Scientist: One lysine stands out on a helix of our target, a bacterial four-helix bundle copper-binding protein, because the starting antibody meets it with both a glutamate and an arginine.

The target is: MYMPIGNSFRFTAIKKYQSYKINLMNHEELISTLNECANYCNHCADACLEEDHIQMMVTCIRYDRMCAEVCSSLAKLLSINVPSQKLMALVEYCKNLCASCAEECSSHEAQHCQNCAAACKRCVDACSKFLYNH

The starting Fv is: VH: QVHLQQSGAELMKPGASVKISCKATGYDLSKFFLEWVKQRPGHGLEWLGEIFQNMRAVHYNEKFKGKATFTTDTSSNTAYMQLSSLTSEDSAVYYCSRFDVAQGKMYWGQGTSVTVSS VL: DIVMTQATPSIPVTPGESVSISCRSNKSLDNFFGRTPLYWFLQRPGQSPRLLIFRASNRASGVPDRFSGSGSGTAFTLRISRVEAADVGIYFCLQRLVLPRTFGAGTKLELK

A model of the two together, with the target as the first chain:
């Protein structure tokens, strides 16, 4: 029972808001994976400080800290109304960084390193799916 | 000492399914990635994928997605790979493996031969 | 998927010779941090593969120093000095830069 002109304006506004909500929900898997990866990398960097041979862990600590910062930053940017095309280069950068961090972490037998390597691989997969679909 | 012991050879008919086991000793297999590799005569080695139970991580080579399924049984420290809808292309030796760069080693099971014939 | 190419399927050798085995990738294997996750394996007849070289140039545990790896980017070489009878078998390269992991087709080392 809508008048055509008034309903046209309201339908346009509702459709724009629904598109915004759909974009945020479509990014939710990658956002969640990025935040999880950042947490594992931060934990791994911190746990590395407790290893008896800390000098052997320096590279892992640095890569973990870098990976955590980039993952967290990308997750925040995916949460705002920015066209996906504007983020493609950062997603590609994050994917390559996480893959290399996983390679570093997997080279250490410590459980926090192995867990971090797995989280980084999941992040690579999520970034790859995002890049393929956009 | 890390050791991977696989189940014995299988002679299968087309269309059937087979489940190959890989029992780990010397470590908790649920705490590390375990990889699966296929080797056909004259075709080299193909990576099928990997599983890390405690991290709930499973990665399949897309070529084998739907063909191979990875599972683990933590109580027996055993990994499994199931191959479904068998064809002659599935006749191969299958390996489980764990990569350990820290020791400069990659641990391999002894291989499981699967032969698919009518 | 990264394609790994070993152009030479077989190399006949005489014990005491030195030999080089080549492997190429269709994309650079240098990762974000400048490491090169390229690996070399030997598979003797009836045996599981054995790791020889990890990260392009590092010998695996228990591998004699007559085995050496080199290369970066897209071109890699395994060199075996003073080949022994025990060195016969098929040599594979493997990339671990991306999933899926991919192997070269192999190079068979045979005694003349």
């Amino acid at each position: 029972m809508y008048m055509p002109i008034g309903n046209s304006f309201r339908f346009t506004a509702i459709k724009k808001y629904q598109s915004y909500k759909i974009n945020l929900m479509n990014h939710e898997e990658l956002i969640s994976t990025l935040n999880e990866c950042a947490n594992y990398c931060n934990h791994c960097a911190d746990a590395c400080l407790e290893e008896d041979h800390i000098q052997m862990m320096v590279t892992c600590i640095r890569y973990d800290r870098m990976c955590a910062e980039v993952c967290s930053s990308l997750a925040k940017l995916l949460s705002i109304n920015v066209p996906s095309q504007k983020l493609m280069a950062l997603v590609e950068y994050c994917k390559n960084l996480c893959a290399s961090c996983a390679e570093e972490c997997s080279s250490h037998e410590a459980q926090h390193c192995q867990n971090c390597a797995a989280a980084c691989k999941r992040c690579v997969d999520a970034c790859s799916k995002f890049l393929y679909n956009h | 000492q890390v050791h991977l012991q696989q189940s014995g050879a299988e002679l299968m008919k087309p269309g059937a399914s087979v489940k190959i086991s890989c029992k780990a000793t010397g470590y908790d297999l649920s705490k590390f990635f375990l990889e699966w590799v296929k080797q056909r005569p004259g075709h080299g080695l193909e990576w099928l994928g990997e599983i890390f139970q405690n991290m709930r991580a499973v990665h399949y080579n897309e070529k084998f997605k739907g063909k191979a399924t990875f599972t683990t049984d933590t109580s027996s420290n055993t990994a499994y790979m199931q191959l479904s809808s068998l064809t002659s292309e599935d006749s191969a030796v299958y390996y489980c493996s764990r990569f350990d760069v820290a020791q400069g080693k990659m641990y391999w099971g002894q291989g499981t031969s699967v032969t698919v014939s009518s | 998927d990264i394609v790994m190419t070993q152009a030479t399927p077989s190399i006949p050798v005489t014990p005491g010779e030195s030999v080089s085995i080549s492997c190429r990738s269709n994309k650079s294997l240098d990762n974000f941090f400048g490491r090169t996750p390229l690996y070399w394996f030997l598979q003797r007849p009836g045996q599981s593969p054995r790791l020889l070289i990890f990260r392009a140039s590092n010998r695996a545990s228990g591998v004699p120093d007559r085995f050496s790896g080199s290369g970066s980017g897209t071109a890699f070489t395994l060199r075996i000095s003073r080949v022994e009878a025990a060195d016969v078998g098929i040599y594979f390269c493997l990339q671990r830069l991306v999933l899926p992991r991919t192997f070269g087709a192999g190079t068979k080392l045979e005694l003349k």

Colleague: That is Lys121, between VH Glu50 and VL Arg101. Numbering is sequential along each chain, and residues without VH or VL belong to the target. The structures and binding outcomes are all computational estimates, and none has been measured.

Scientist: What does VL Phe33Tyr/Pro37Leu do?

Colleague: Predicted binding is greatly reduced. In CDR-L1, VL Tyr33 keeps the phenylalanine's neighbors, Tyr63, Leu97 and Ser100, while VL Leu37 rests against Glu103, which the proline only grazes. VH Ala102 gains contact with Ser107, but VL Arg55 loses its hydrogen bond there. This variant cannot separate the two changes, and the start remains the running best.

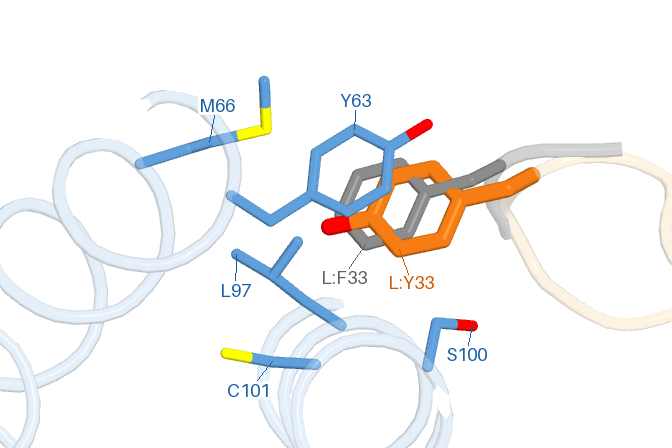
VL Phe33Tyr is shown near Tyr63, Leu97 and Ser100, with the old side chain gray, the new one orange and target residues blue. Each close-up shows one of several predicted models, with close polar atoms joined by dashes; only those that persist from model to model count as bonds in the text.

Scientist: And VH Phe99Glu with VL Arg35Asn?

Colleague: The pair is computed to be favorable and becomes the running best. In CDR-H3, VH Glu99 brushes Ser106 and Ser107, where the phenylalanine has no lasting contact, and VH Gln103 now meets Glu109. Yet VL Asn35 gives up the arginine's salt bridges to Glu103 and Glu104, and VH Arg98 loses its bridge to Glu109. The contacts do not explain the gain.

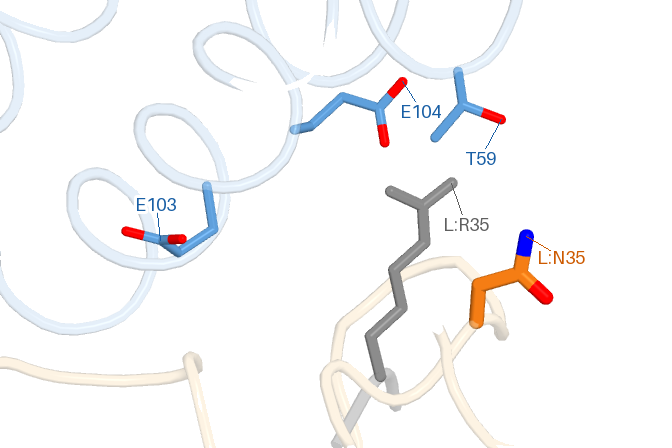
VL Arg35Asn is shown with Thr59, Glu103 and Glu104.

Scientist: How about VL Arg96Ile, in CDR-L3?

Colleague: It is expected to hurt badly, and no reliable binding arrangement emerges. The arginine sits at the very edge of Glu103, so little direct contact is at stake. Its charge may suit that acidic neighborhood, or it may support the surrounding loops.

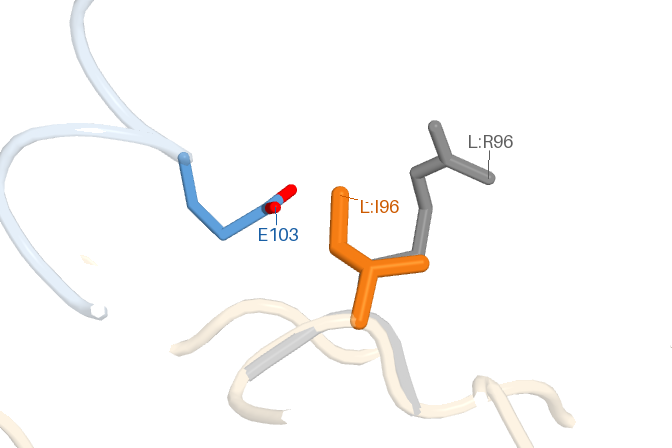
VL Arg96Ile is shown near Glu103, with the variant laid onto the earlier design's pose.

Scientist: What about VL Phe33Tyr alone?

Colleague: Predicted affinity decreases sharply, and the model cannot place the antibody with confidence. In the running best, VL Phe33 lies against Thr59, Arg62, Tyr63 and Met66. Tyrosine adds only a hydroxyl, so I infer that this patch poorly accommodates the extra length or polarity.

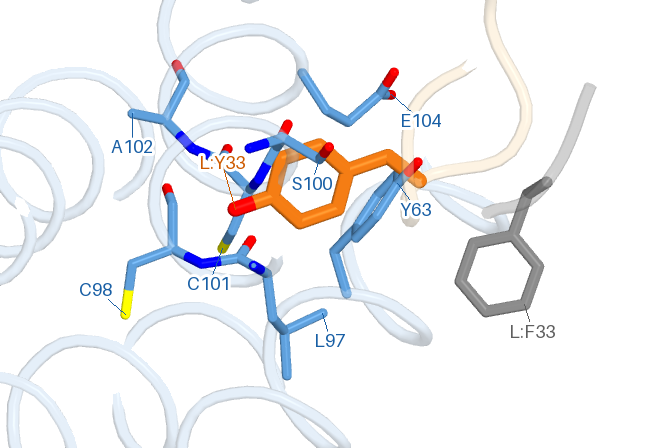
VL Phe33Tyr, laid onto the earlier design's pose, is shown with Tyr63, Leu97, Ser100 and Glu104.

Scientist: What happens with VL Arg96Phe?

Colleague: It is predicted to impair binding severely. The ring makes fuller contact with Glu103 than the arginine does, but the antibody shifts and VH Gln103 leaves Glu109. Both hydrophobic replacements fare poorly, suggesting that arginine's charge or shape matters more here than contact area.

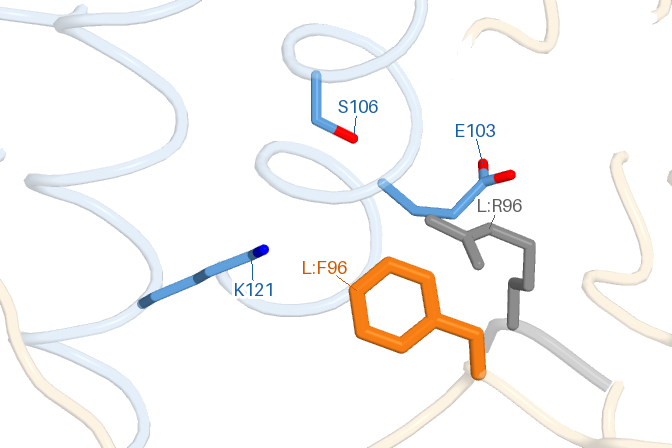
VL Arg96Phe is shown with Glu103, Ser106 and Lys121.

Scientist: And VH Phe32Tyr, in CDR-H1?

Colleague: Predicted binding is essentially unchanged. The ring still lies against Glu109 and Gln114, and the tyrosine adds a hydrogen bond to the backbone of Glu109, a loop residue. VH Gln103 loses its contact there, perhaps offsetting that bond. This polar spot seems to tolerate a hydroxyl, but the running best keeps phenylalanine.

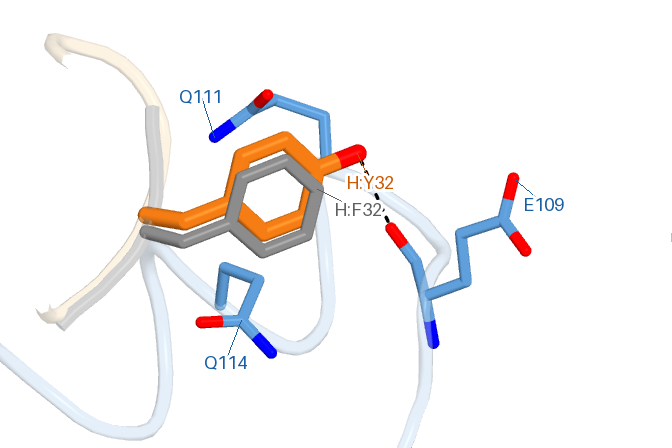
VH Phe32Tyr is shown with Glu109, Gln111 and Gln114.

Scientist: What comes of VH Phe33Glu/Asp100Lys with VL Phe32Leu?

Colleague: Together they are computed to be highly unfavorable, with no dependable model of the complex. In the running best, VH Phe33 covers Ala117, Ala118 and Lys121, and VL Phe32 spans Tyr63, Met66, Tyr93, Leu97 and Ser100. Lysine could in principle relieve the repulsion between VH Asp100 and Glu109, but losing two rings from largely nonpolar surfaces may outweigh that. No single change can be blamed.

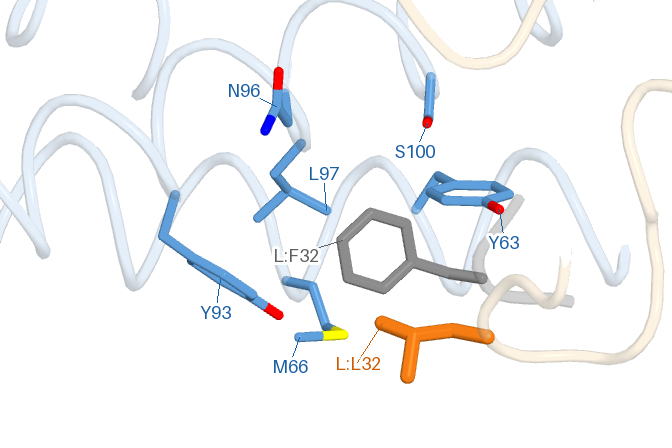
VL Phe32Leu is shown with Tyr63, Met66, Tyr93, Leu97 and Ser100.

Scientist: Suppose VL Phe32Leu comes with VH Phe32Ala instead?

Colleague: Predicted affinity decreases steeply. VL Leu32 keeps the backbone hydrogen bond to Tyr63 and contact with Tyr63 and Met66, but no longer reaches Tyr93, Leu97 or Ser100. VH Ala32 leaves Glu109 and scarcely reaches Gln114. VH Met55 gains Ala119 and VH Gln103 hydrogen-bonds to Glu109, which apparently cannot make up for two smaller side chains.

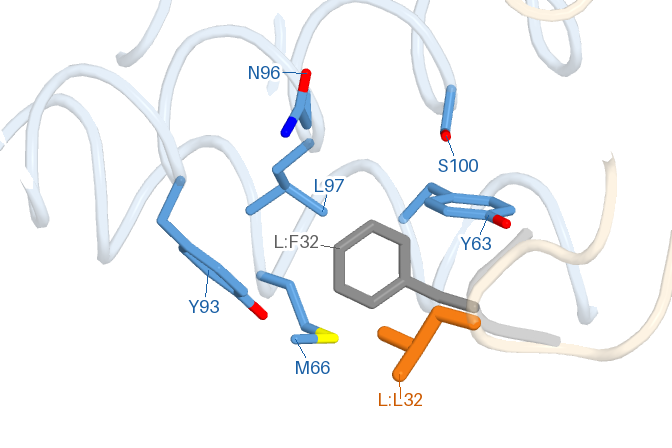
VL Phe32Leu is shown among Tyr63, Met66, Tyr93, Asn96 and Leu97.

Scientist: How does VL Asn31Asp/Phe32Lys fare?

Colleague: It is expected to hurt a great deal, and the antibody's placement becomes uncertain. VL Asn31 only skims Tyr63 and Ser100, whereas VL Phe32 covers the broad patch around Met66 and Leu97. Bringing two charges to that mostly nonpolar surface probably costs water contacts as well as the ring's packing.

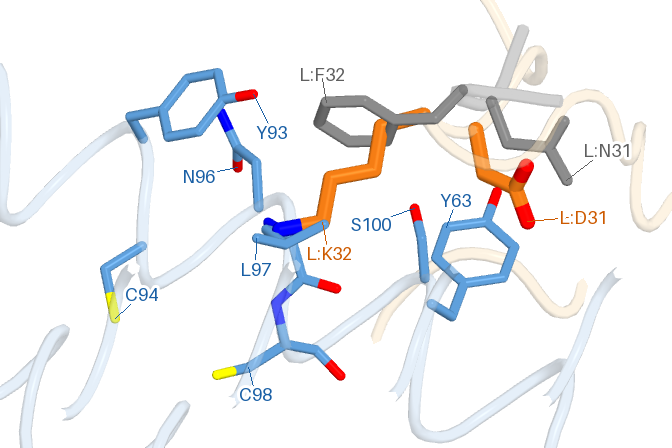
VL Asn31Asp/Phe32Lys, laid onto the earlier design's pose, is shown with Tyr63, Tyr93, Leu97 and Ser100.

Scientist: And VH Met55Asn/Val101His?

Colleague: Predicted binding is reduced, though less drastically. In CDR-H2, VH Met55 lies on Tyr40, Asn115 and Ala118, with a backbone hydrogen bond to Arg122, and the shorter, polar asparagine keeps none of this. VH His101 touches Ser107 as the valine does. VH His59 gains a hydrogen bond to Asp125 and VH Arg98 regains its salt bridge, but VH Arg56 comes near the like-charged Arg122 and VL Phe33 leaves Thr59. Losing the methionine is a plausible cause, though it is not isolated.

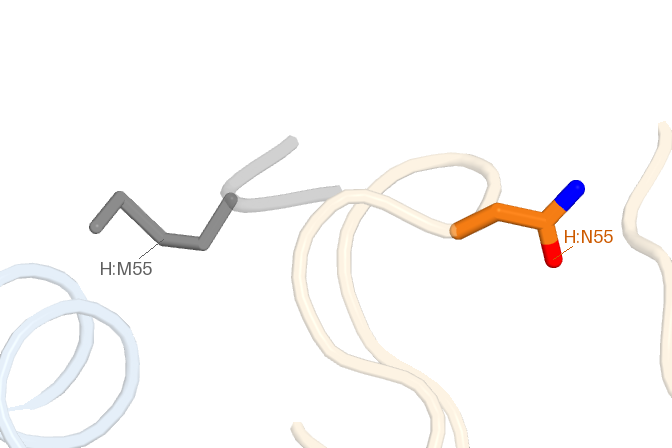
VH Met55Asn is shown with the old binder laid onto the new pose and no target residue close enough to draw.

Scientist: What of VH Phe32Leu/Met55Phe with VL Phe32Asp?

Colleague: That combination is predicted to impair binding strongly. VH Phe55 keeps the methionine's contacts and adds packing on Ala119 and Arg122. However, VH Leu32 holds only Gln114, VH Gln103 leaves Glu109, and VL Asp32 retains only Tyr63 from the ring's patch. A short carboxylate seems ill suited to that surface, and any benefit from VH Phe55 is hidden.

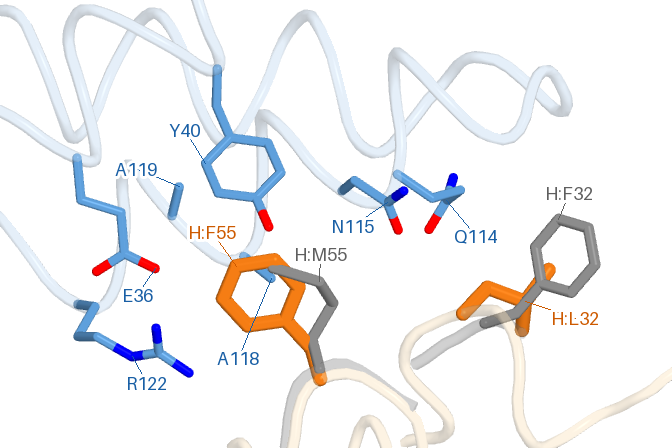
VH Met55Phe and Phe32Leu are shown with Tyr40, Gln114, Asn115, Ala118 and Arg122.

Scientist: What about VH Phe52His with VL Arg101Tyr?

Colleague: The pair is computed to be very unfavorable. In CDR-H2, the smaller, more polar VH His52 keeps Ala118 but loses Gln114. In CDR-L3, VL Tyr101 replaces a like-charge encounter with a hydrogen bond to Lys121. VH His59 also bonds to the Lys121 backbone, and VL Asn31 to Ser100. The lost packing may outweigh these bonds, but this variant alone cannot say.

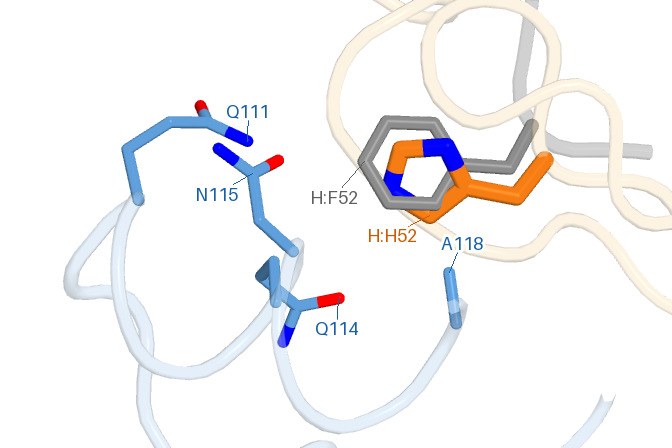
VH Phe52His is shown with Gln111, Gln114, Asn115 and Ala118.

Scientist: And VL Phe33Asp?

Colleague: Predicted affinity decreases by a wide margin. The aspartate keeps Thr59 and Tyr63, with a backbone hydrogen bond to the latter, but loses Arg62 and Met66 and brings negative charge near Glu104. VL Phe32 also loses Met66, and VH Phe33 loses Ala117. Taken with the tyrosine result, this suggests the position prefers a plain nonpolar ring.

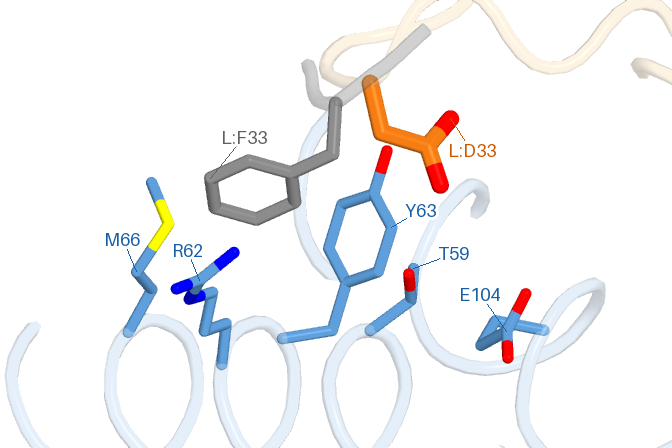
VL Phe33Asp is shown with Thr59, Arg62, Tyr63, Met66 and Glu104.

Scientist: What does VL Arg101Tyr do alone?

Colleague: Predicted binding is improved, and this becomes the running best. A neutral tyrosine hydrogen-bonds to Lys121, where the arginine presumably repels it. VH Ala102 also meets Glu109, VH Gln103 hydrogen-bonds to it, and VL Asn31 bonds to Ser100. This points to VH Phe52His as the costly change in the earlier pair.

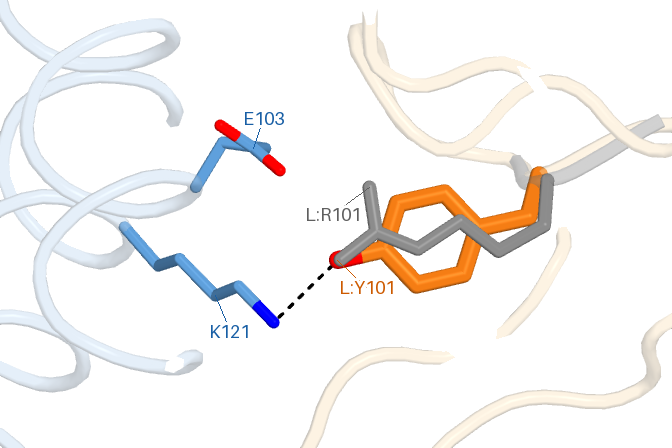
VL Arg101Tyr is shown with Glu103 and Lys121.

Scientist: And VH Ala57Leu with VL Asn35Arg/Pro37Leu?

Colleague: The set is expected to help, and it is carried forward. In CDR-H2, VH Leu57 reaches Ala118 and Lys121, where alanine makes no lasting contact. VL Arg35 restores the salt bridges to Glu103 and Glu104, and VL Leu37 rests on Glu103 as the proline now does. VH His59 bonds to Asp125 and VH Met55 reaches Ala119, while VH Gln103 leaves Glu109 and VL Asn31 loses a bond to Glu103. Added packing and complementary charge may both contribute, but the credit cannot be divided.

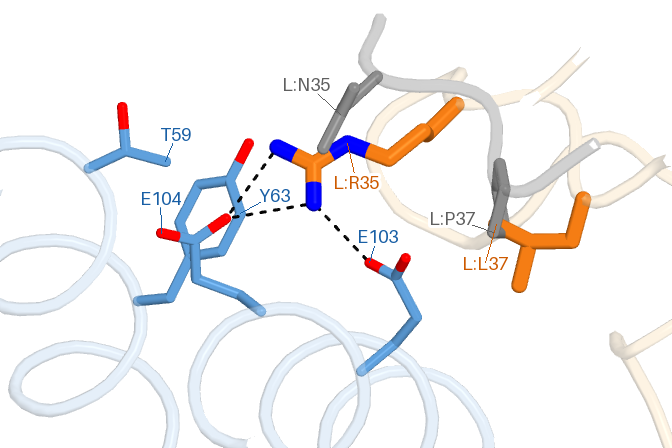
VL Asn35Arg/Pro37Leu is shown with Thr59, Tyr63, Glu103 and Glu104.

Scientist: Which design is best overall?

Colleague: That last variant, with a confidently modelled interface and predicted binding greatly improved over the start. It carries VH Ala57Leu/Phe99Glu and VL Pro37Leu/Arg101Tyr, with VL Arg35 back as it began.

Its sequence is: VH: QVHLQQSGAELMKPGASVKISCKATGYDLSKFFLEWVKQRPGHGLEWLGEIFQNMRLVHYNEKFKGKATFTTDTSSNTAYMQLSSLTSEDSAVYYCSREDVAQGKMYWGQGTSVTVSS VL: DIVMTQATPSIPVTPGESVSISCRSNKSLDNFFGRTLLYWFLQRPGQSPRLLIFRASNRASGVPDRFSGSGSGTAFTLRISRVEAADVGIYFCLQRLVLPYTFGAGTKLELK

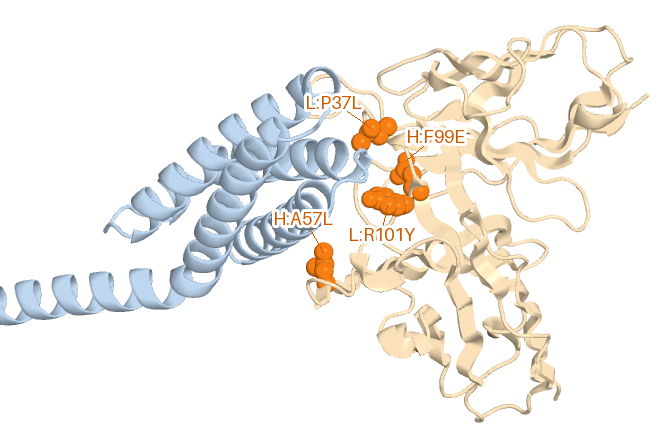
The whole final complex is shown with the target pale blue, the binder pale orange and side chains that differ from the start as orange spheres.

Scientist: So what does this target want from a binder?

Colleague: The predictions favor nonpolar cover on two patches. VL Phe32 and Phe33 cover the one formed by Tyr63, Met66, Tyr93 and Leu97. VH Phe33, Phe52, Met55 and Leu57 surround the other, at Ala118, where small target side chains leave room for large partners. Beside it, either phenylalanine or tyrosine suits VH position 32.

Around these patches, the favored design pairs VL Arg35 and Arg55 with Glu103, VL Arg35 also with Glu104, and VH Glu50 with Lys121. Tyrosine is preferred to arginine at VL position 101, probably because it removes a like charge, since its hydrogen bond is not evident in the final model.

The predictions argue against tyrosine or aspartate at VL position 33, histidine at VH position 52, and hydrophobic replacements for VL Arg96. They also disfavor shrinking or charging VL Phe32, although every such variant carries other changes too.